Client: The target is a response regulator transcription factor from Amaricoccus, possibly only one domain of it. Proteins of this family typically switch genes on or off in answer to a signal. The binder is a 73-residue minibinder.
Target: MNTRISNTSDCVLMDASSLAEQDAPLVLILEPRPLLRQLLQGFIASSAQMRVVSAPSIKEWLRSGLDMEPSIILLSIPDGGRLPGSLSELPIAAHDRLASVPIVVHSNDRPGHQVLELLRIGAHGFIPTSVSTEVAVQALRLICAGGTYVPPSCLQSLPYKAQGASDGAGFLTGRQLQVVEAIRQGKPNKIIAYELNMCESTVKVHVRAIMKKLKARNRTEVAYLYSSSLGEADGAVPN
Starting binder: MSLFDVGLKTKRILRERGYRNIFVAFVDGAPTIMHITEGTVELWVLDDDSEGIENPEEEAERIADEIEEELKQ

The two are predicted to dock like this:
Amino acid sequence: MNTRISNTSDCVLMDASSLAEQDAPLVLILEPRPLLRQLLQGFIASSAQMRVVSAPSIKEWLRSGLDMEPSIILLSIPDGGRLPGSLSELPIAAHDRLASVPIVVHSNDRPGHQVLELLRIGAHGFIPTSVSTEVAVQALRLICAGGTYVPPSCLQSLPYKAQGASDGAGFLTGRQLQVVEAIRQGKPNKIIAYELNMCESTVKVHVRAIMKKLKARNRTEVAYLYSSSLGEADGAVPN
Amino acid sequence: MSLFDVGLKTKRILRERGYRNIFVAFVDGAPTIMHITEGTVELWVLDDDSEGIENPEEEAERIADEIEEELKQ
């Protein structure tokens, strides 16, 4: 029930609750636009039940002298700003205590390959300005839990897209139905991976799970048992 | 214990073995391990509908072994 507001130049700490929140994650918001920075800080503090501190830039944060260790950095890049090509380009990397802190980038929509490259260089997520406030909070919670947030549209634009199917048998997932259908057609794992926009390793995991569910001992049995479970065997199963 | 928790354990194991750029995300509602290299993404979907995760640490170790074997190729 203690709400503290600390001001050091352009750095503000805002706690939404003092009761069980001493161990709550601390979010450092880096947003150069003052009104937006204050609105983001207030929103995240109240809605995500996180401790929040903000600054216009990492440089200003370091000058503040505040001895606080964030759990996550929300790095805002305004429209037209360039995404970093390496996290070492950020002054954050020059400070060992911050180098291991997850960074999530917040910016306008970007092509999927740029978001992918951002993850490859070490970012833990990308939150476009187009998402709802609820999605933004869930993304922050996911990253604090050790996960990674990637917009679904980003994965759809990558060369190796992962697709889910919403229909199918009750025993197999949508992806497993796509894989088992390809197995029925005699396609090798490399072809299945290419056609379904997944890595061959992902195909192997699905094949193993399908074999377990169908109690098949090999790929040939998968095709046969799946056909039998659909009832297509009555009129269409070749000998 | 959830498949997401298995994914996190798998990521930790792989990172302890020296692998970088290992992530856990959700793809169509399924926890997925991602390995992101220049221009490519490799995915390992964690999908055990049988609910047969008896020991999450052992399952994570097994998945990590499979991923590492594929990454070494």
């Amino acid at each position: 029930m203690n709400t503290r507001i600390s001001n050091t130049s352009d750095c503000v700490l805002m706690d939404a609750s003092s009761l069980a929140e001493q161990d709550a994650p601390l979010v450092l918001i880096l947003e150069p636009r003052p009104l937006l920075r204050q609105l983001l800080q207030g929103f995240i503090a109240s809605s995500a039940q996180m401790r929040v501190v903000s600054a216009p830039s990492i440089k200003e944060w370091l000058r503040s002298g505040l001895d606080m260790e964030p759990s996550i950095i929300l790095l805002s890049i305004p429209d037209g700003g360039r995404l970093p090509g390496s996290l070492s380009e950020l002054p954050i990397a020059a400070h060992d205590r911050l180098a291991s802190v997850p960074i999530v980038v917040h910016s306008n929509d970007r092509p999927g390959h740029q978001v992918l490259e951002l993850l490859r260089i070490g970012a833990h997520g990308f939150i476009p300005t187009s998402v709802s406030t609820e999605v933004a909070v869930q993304a922050l919670r996911l990253i604090c839990a050790g996960g990674t947030y990637v917009p679904p549209s980003c994965l759809q634009s990558l060369p190796y897209k992962a697709q889910g199917a919403s229909d199918g048998a009750g025993f197999l997932t949508g992806r497993q139905l796509q894989v088992v259908e390809a197995i029925r057609q005699g396609k090798p794992n490399k072809i299945i991976a290419y056609e379904l926009n997944m890595c061959e390793s992902t195909v192997k995991v699905h094949v193993r799970a399908i074999m377990k569910k169908l109690k098949a001992r090999n790929r040939t049995e998968v095709a046969y048992l799946y056909s039998s479970s659909l009832g297509e065997a009555d009129g269409a199963v070749p000998n | 214990m959830s498949l997401f928790d298995v994914g996190l354990k798998t990521k930790r194991i792989l990172r302890e073995r020296g692998y970088r750029n290992i992530f856990v995300a959700f793809v169509d509602g399924a926890p997925t391990i991602m390995h992101i290299t220049e221009g490519t993404v490799e995915l390992w979907v964690l999908d055990d509908d049988s609910e047969g995760i008896e020991n999450p640490e052992e399952e994570a170790e097994r998945i990590a072994d499979e991923i590492e074997e594929e990454l070494k190729q």
How does the starting design sit?

Consultant: It lies against helices and loops of the target, using its first helix and a three-stranded sheet. From helix 1, F4 rests on the target's L142, A145 and G147, L8 covers G146, and K11 hydrogen-bonds to G146's backbone. In strand 1, F23 lies against L119 and T148, V24 pairs backbone to backbone with T148, and F26 meets L142. I36 in strand 2 covers L116, L119 and R120; N21 and E38 also lean on R120, and V41 in strand 3 touches L116 and L158. All of this is modelled: the poses are predicted, and each verdict comes from an interface score given by a structure prediction model, with no laboratory measurement behind it.

Client: The first round is F4Y, in helix 1. What does the ring's extra hydroxyl do?

Consultant: The modelled interface deteriorates badly, so the starting design remains the running best. F4 sits on L142, A145 and G147 of the target, a largely nonpolar patch. Y4 has no dependable predicted pose, so its new contacts can't be read. A likely reason is that the added hydroxyl suits such a greasy spot poorly.

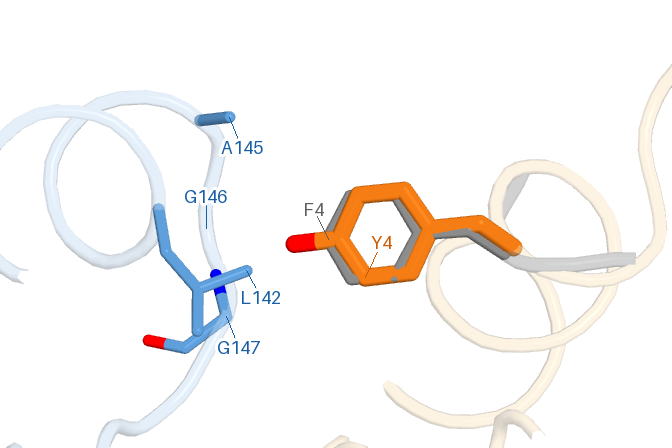
F4Y laid onto the earlier design's pose, with the old side chain gray, the new one orange and the target's L142, A145, G146 and G147 blue. In every panel, a dashed line is a polar contact in that particular model; the text counts only contacts that most of the models share.

Client: The next round moves to strand 2, with M34R. What does a long, charged side chain do there?

Consultant: It makes the modelled interface much worse, and M34 stays. The methionine only grazes the target's L155, yet the arginine can't be placed with any confidence. Perhaps a positive charge is simply a poor neighbor for nonpolar L155.

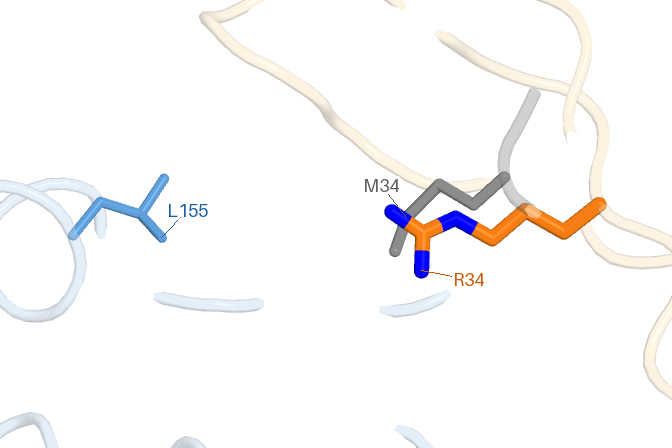
M34R, shown with the target's L155.

Client: This round has two mutations, F23W in strand 1 and E42D in strand 3. How do they do together?

Consultant: Together they cause the modelled interface to deteriorate, and neither is kept. W23 still covers the same target residues as F23 did, L119 and T148. At position 42, the glutamate has no steady contact, while D42 forms a salt bridge with the target's R175. On paper that is a gain, so the contacts don't explain the loss. The binder's pose also shifts, and the round can't say which mutation is responsible.

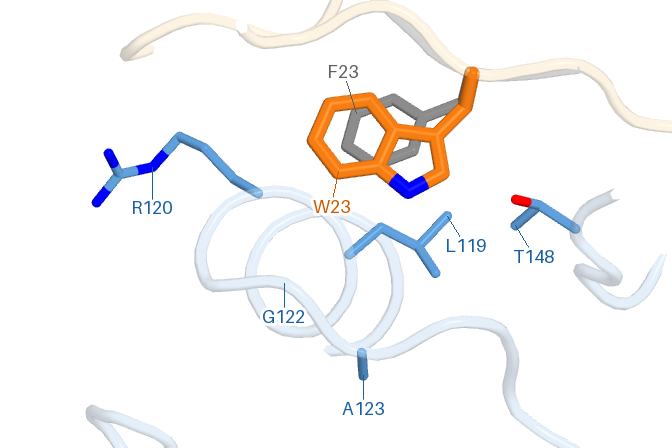
F23W, with the old binder laid onto the new pose and the target's L119, R120, G122, A123 and T148 drawn.

Client: Now I36V, in strand 2. It trims one carbon from a side chain in the middle of the sheet. Does that matter?

Consultant: The modelled interface improves, and I36V is carried forward into a new running best. I36 touches the target's L116, L119 and R120; V36 keeps L119 and R120 but gives up L116. The pose shifts, and the binder's M34 now settles against L155. One reading is that a slimmer nonpolar side chain still covers this patch while letting its neighbor sit closer.

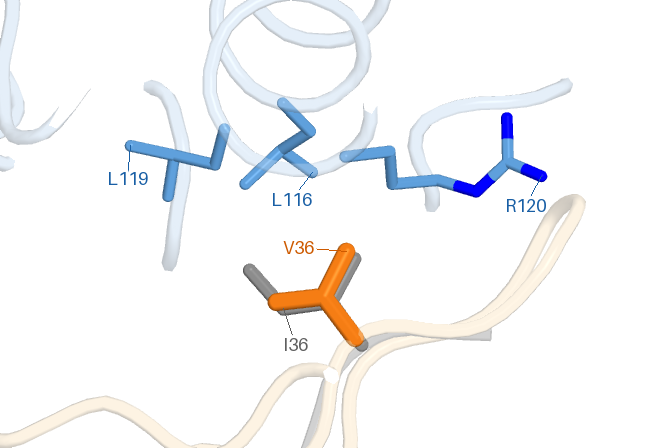
I36V, with the old binder laid onto the new pose and the target's L116, L119 and R120 drawn.

Client: On top of I36V comes A25I, in strand 1. What does the larger side chain reach?

Consultant: Here too the modelled interface improves, so the running best now holds I36V and A25I. A25 merely brushes the target's T148, whereas I25 lies firmly against it. There is a price elsewhere as the pose shifts: M34 loses its close contact with L155, and E38 loosens from R120. The extra nonpolar surface at position 25 probably outweighs those losses.

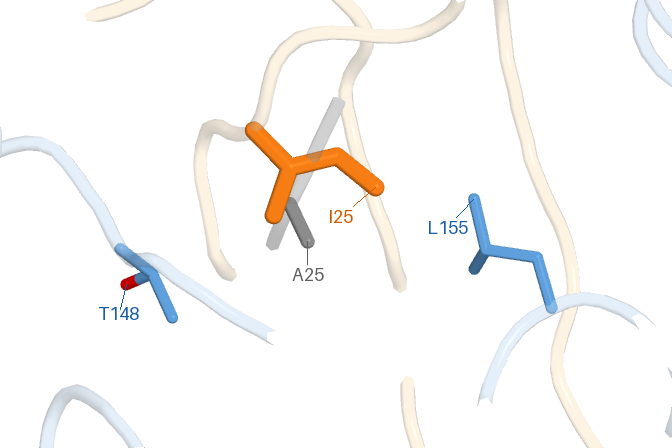
A25I, shown with the target's T148 and L155.

Client: The following round is L43Q, in strand 3, a swap of similar size but polar. What happens?

Consultant: A deterioration of the modelled interface follows, and the running best keeps L43. The leucine lightly touches the target's L155 and V205. Q43 still skims L155 but trades V205 for T173, and the pose moves. A polar amide is probably a weaker match than leucine for those nonpolar neighbors.

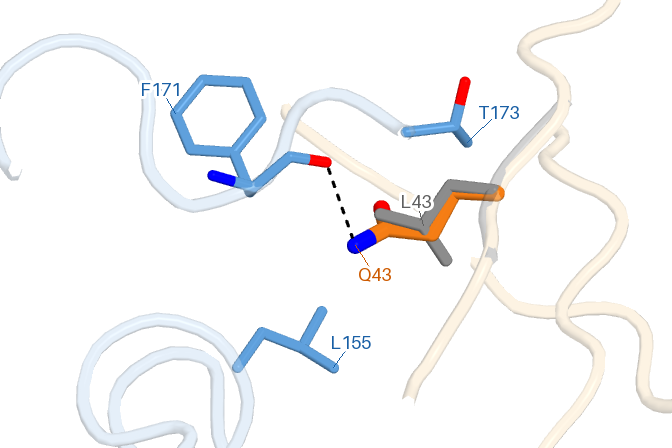
L43Q, with the old binder laid onto the new pose and the target's L155, F171 and T173 drawn.

Client: Position 43 comes up again, this time as L43D, paired with D28E in the loop after strand 1. How does the pair fare?

Consultant: Very poorly: the modelled interface deteriorates by a large margin, and both mutations are dropped. D28 holds a salt bridge with the target's K212, but E28, though it carries the same charge, has no steady contact. D43 also loses the light touch on L155 and V205. Losing contacts at both sites fits the result, though the two can't be weighed separately.

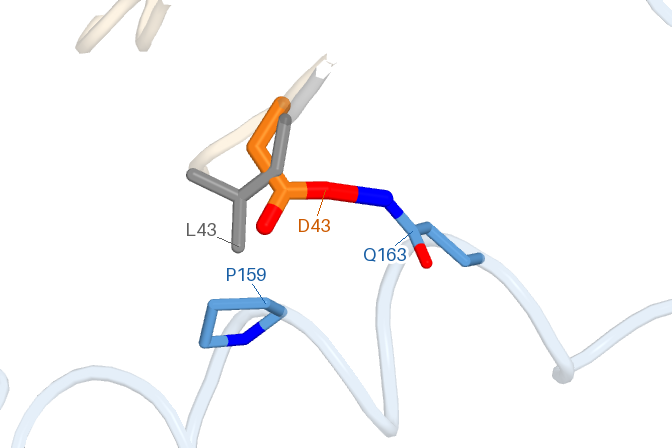
L43D, with the old binder laid onto the new pose and the target's P159 and Q163 drawn.

Client: Next is T40G at the start of strand 3, with D48N in the loop beyond it. Do they change anything?

Consultant: The modelled interface holds about level, so the running best is unchanged. T40 has no steady contact with the target; G40 brushes L116 and P159. Neither D48 nor N48 touches the target steadily. With so little contact at either position, a flat result is unsurprising.

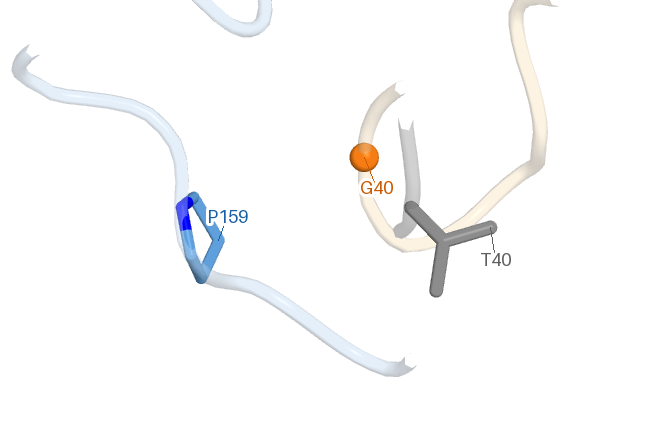
T40G, with the old binder laid onto the new pose and the target's P159 drawn.

Client: E70D is a single mutation in helix 2 that shortens an acid and keeps its charge. What is the effect?

Consultant: No real change in the modelled interface, and E70 stays in the running best. Neither the glutamate nor the aspartate has a steady contact with the target in these models, which probably accounts for the result.

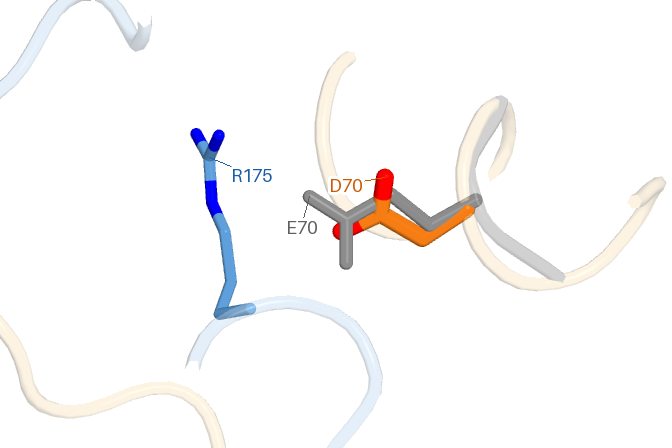
E70D, with the old binder laid onto the new pose and the target's R175 drawn.

Client: This round combines V36F in strand 2 with L43Y in strand 3, so two aromatic rings arrive together. What do they do?

Consultant: They leave the modelled interface far worse, and the running best keeps V36 and L43. Their own contacts look fuller: F36 covers L116, L119 and R120 where V36 meets only L116 and R120, and Y43 rests on Y160 and V205 of the target. But the pose shifts, and the binder's N21 comes away from R120 while V41 comes away from L116. Two bulky rings may be more than this surface can take without displacing their neighbors, and the round doesn't show which one does the harm.

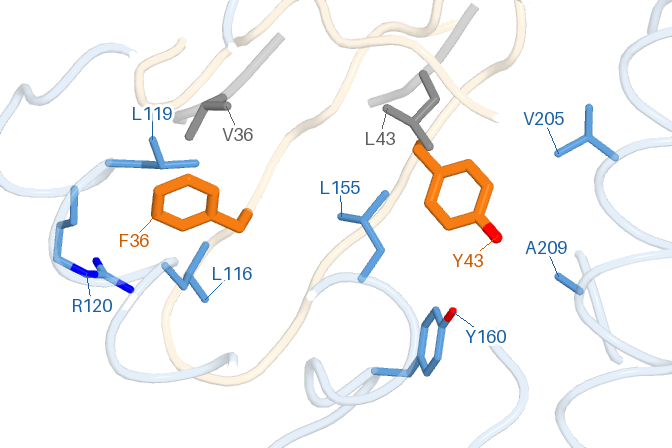
L43Y and V36F, shown with the target's L116, L119, R120, L155, Y160, V205 and A209.

Client: A30E puts a negative charge at the start of strand 2. Is there anything on the target for it to meet?

Consultant: There is, yet the modelled interface stays about the same, and A30 is kept. The alanine just brushes R208, while E30 forms salt bridges with R208 and K212. The pose shifts, and E70 now leans on M198. Opposite charges pair sensibly here, but the contacts don't show why they bring no net gain.

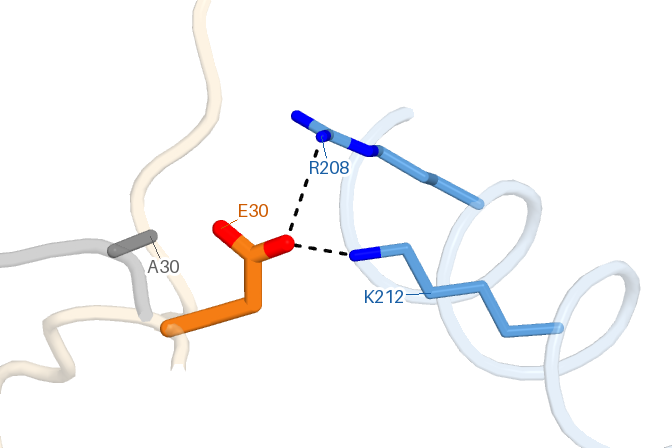
A30E, shown with the target's R208 and K212.

Client: Now a pair of methionines, V27M in strand 1 and L43M in strand 3. Does the added length help?

Consultant: It doesn't: the modelled interface deteriorates, and neither is adopted. V27 grazes the target's L155; M27 grazes V205 and R208 instead. M43 actually packs more firmly than L43, against L155 and Y160. Contacts alone therefore don't explain the loss. The pose shifts as well, and the two effects remain tangled.

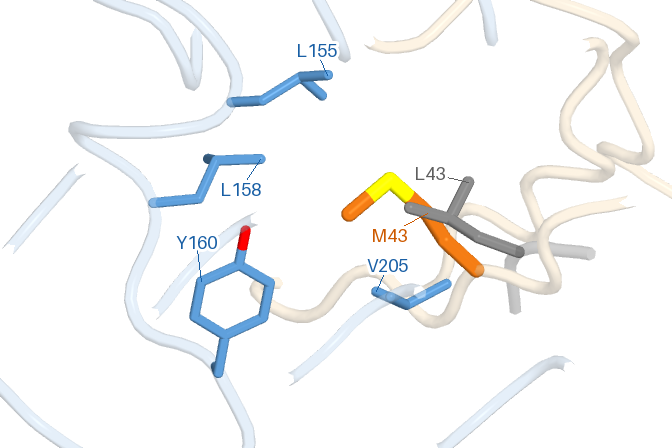
L43M, shown with the target's L155, L158, Y160 and V205.

Client: E38Y in strand 2 comes with E70V in helix 2. Does an aromatic ring suit the spot near R120?

Consultant: Locally it seems to, but overall the modelled interface deteriorates, and both glutamates stay. E38 only skims the target's R120, while Y38 lies against it and hydrogen-bonds to it. Position 70 has no steady contact with either side chain. Nothing in these contacts accounts for the drop. The pose shifts too, and the blame can't be divided between the two mutations.

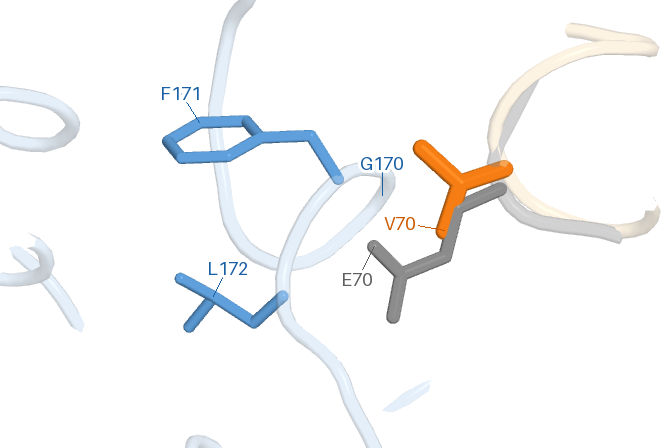
E70V, with the old binder laid onto the new pose and the target's G170, F171 and L172 drawn.

Client: Back to helix 1 for L8R. What does arginine make of that position?

Consultant: The modelled interface deteriorates, so L8 remains. The leucine rests on the target's G146. R8 does the same and adds a hydrogen bond to the backbone of A145, though the pose shifts. The new bond evidently isn't enough, perhaps because a charged side chain pays more than leucine to be buried against the target.

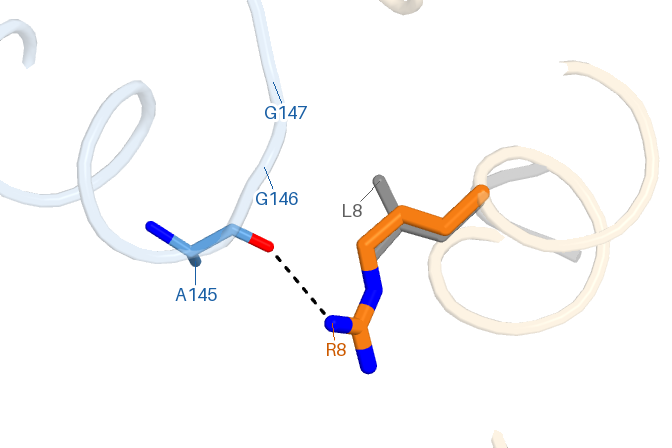
L8R, shown with the target's A145, G146 and G147.

Client: Position 34 returns as M34I, nonpolar this time. Does that suit it better than arginine did?

Consultant: No, the modelled interface again becomes much worse, and the running best keeps M34. Methionine lightly touches both L119 and L155 of the target. I34 keeps only L119, and the pose shifts. Isoleucine is shorter, so it may lack the reach to touch both leucines.

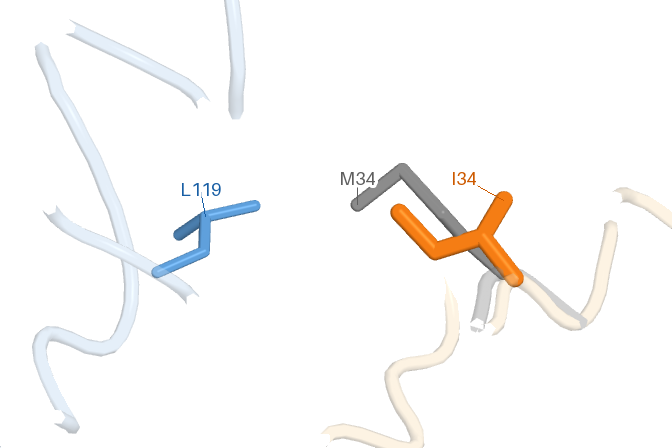
M34I, with the old binder laid onto the new pose and the target's L119 drawn.

Client: L43Y is tried again, now with E70N in place of V36F. How does it do in this company?

Consultant: The modelled interface still deteriorates, though less severely than when L43Y came with V36F. Both mutations are set aside. Y43 lies against the target's L155, a firmer contact than L43 makes, and position 70 has no steady contact before or after. The contacts don't explain the loss; the pose shifts, and the round doesn't isolate either change.

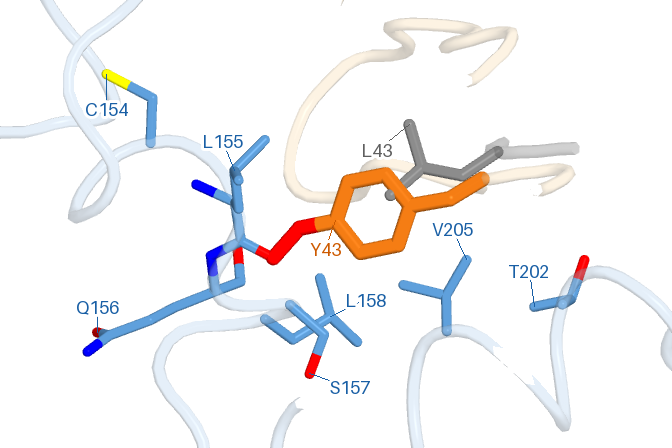
L43Y, shown with the target's C154, L155, Q156, S157, L158, T202 and V205.

Client: This round brings back A30E, together with V41A in strand 3. What does the pair do?

Consultant: The modelled interface improves, and both mutations join I36V and A25I in the running best. E30 now only grazes R175 and H206 of the target, without the salt bridges seen earlier. A41, though smaller than V41, touches L158 as well as L116. As the pose shifts, the binder's V27 settles on Y160, and D28 hydrogen-bonds to T202 and to the backbone of C199. Since A30E alone changed little, V41A or the combination probably matters, but V41A is never tested by itself.

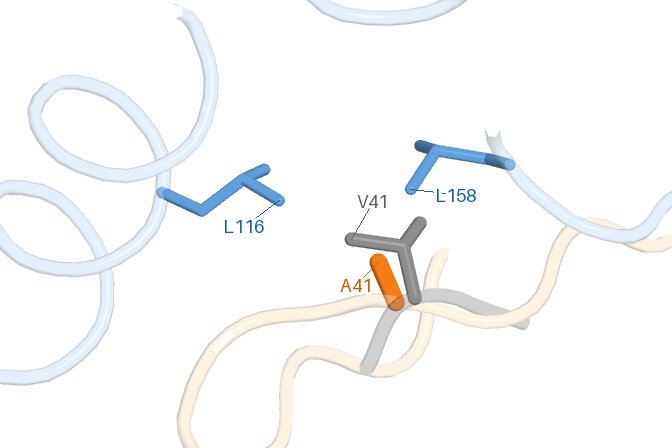
V41A, with the old binder laid onto the new pose and the target's L116 and L158 drawn.

Client: Then K11R, in helix 1, which keeps the positive charge. Is arginine an even trade for lysine?

Consultant: Roughly even: the modelled interface is about the same, and K11 stays. The lysine hydrogen-bonds to the backbone of G146, a bond R11 gives up to brush H124 instead. Elsewhere, the binder's W44 now rests on Q163 and D49 on F171. Those new contacts may offset the lost bond.

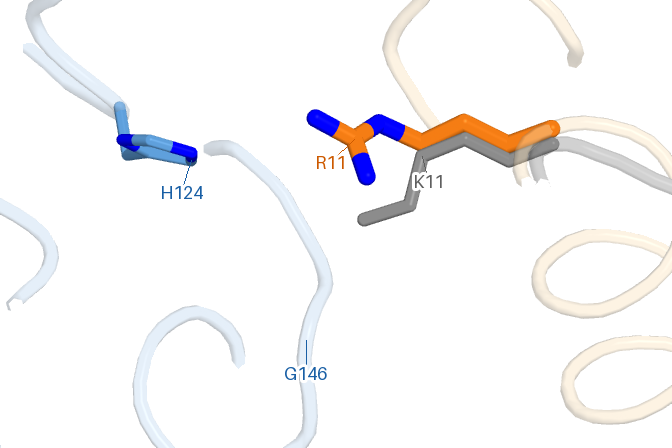
K11R, shown with the target's H124 and G146.

Client: Which design stands at the end, and how does it compare with the start?

Consultant: The overall best is the starting design with A25I, A30E, I36V and V41A, and its modelled interface is far better than the one it began with.
Final binder: MSLFDVGLKTKRILRERGYRNIFVIFVDGEPTIMHVTEGTAELWVLDDDSEGIENPEEEAERIADEIEEELKQ
Its helix 1 contacts match those at the start. I25 now covers the target's T148 and L155, and V36 lies on L116 and R120. L43 rests on L158 and Y160, while its backbone bonds to the backbones of P159 and K161. E42 and E70 form salt bridges with K161, and E66 hydrogen-bonds to the backbone of G164.

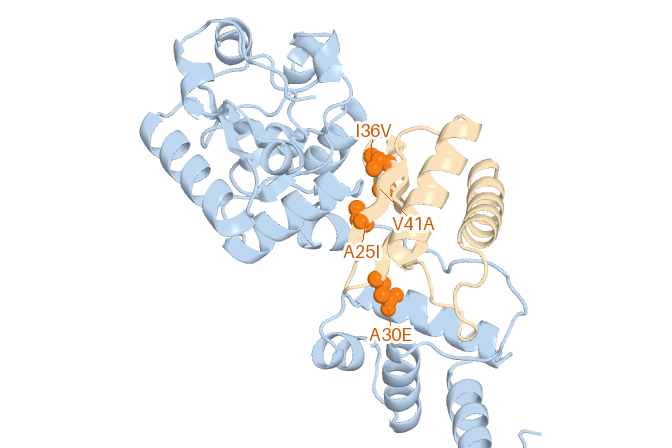
The whole final complex, with the target pale blue, the binder pale orange and the side chains that differ from the start as orange spheres.

Client: So what does this target want from a binder?

Consultant: The predictions favor a nonpolar helix 1 face, with phenylalanine at 4 and leucine at 8; a hydroxyl at 4 and a charge at 8 both cost. At 11, lysine and arginine do about equally well. In the sheet, they favor isoleucine over alanine at 25 and valine over isoleucine at 36. Phenylalanine at 36 looks unpromising but was only seen alongside L43Y.

Methionine at 34 is worth keeping, since arginine and isoleucine are both much worse. Leucine at 43 also looks best: glutamine alone hurts, and aspartate, methionine and tyrosine all came in losing pairs. Alanine at 41 and glutamate at 30 are favored together, with glutamate alone making little difference. Aspartate at 28 has basic and polar partners within reach, though its one replacement came with L43D. At 70, aspartate serves as well as glutamate.

What to avoid, then, is polarity or charge against the greasy patches and added bulk that shifts the pose. A new contact is no guarantee either: several rounds gain a hydrogen bond, a salt bridge or closer packing and still look worse overall. Whether any of these designs binds remains to be tested.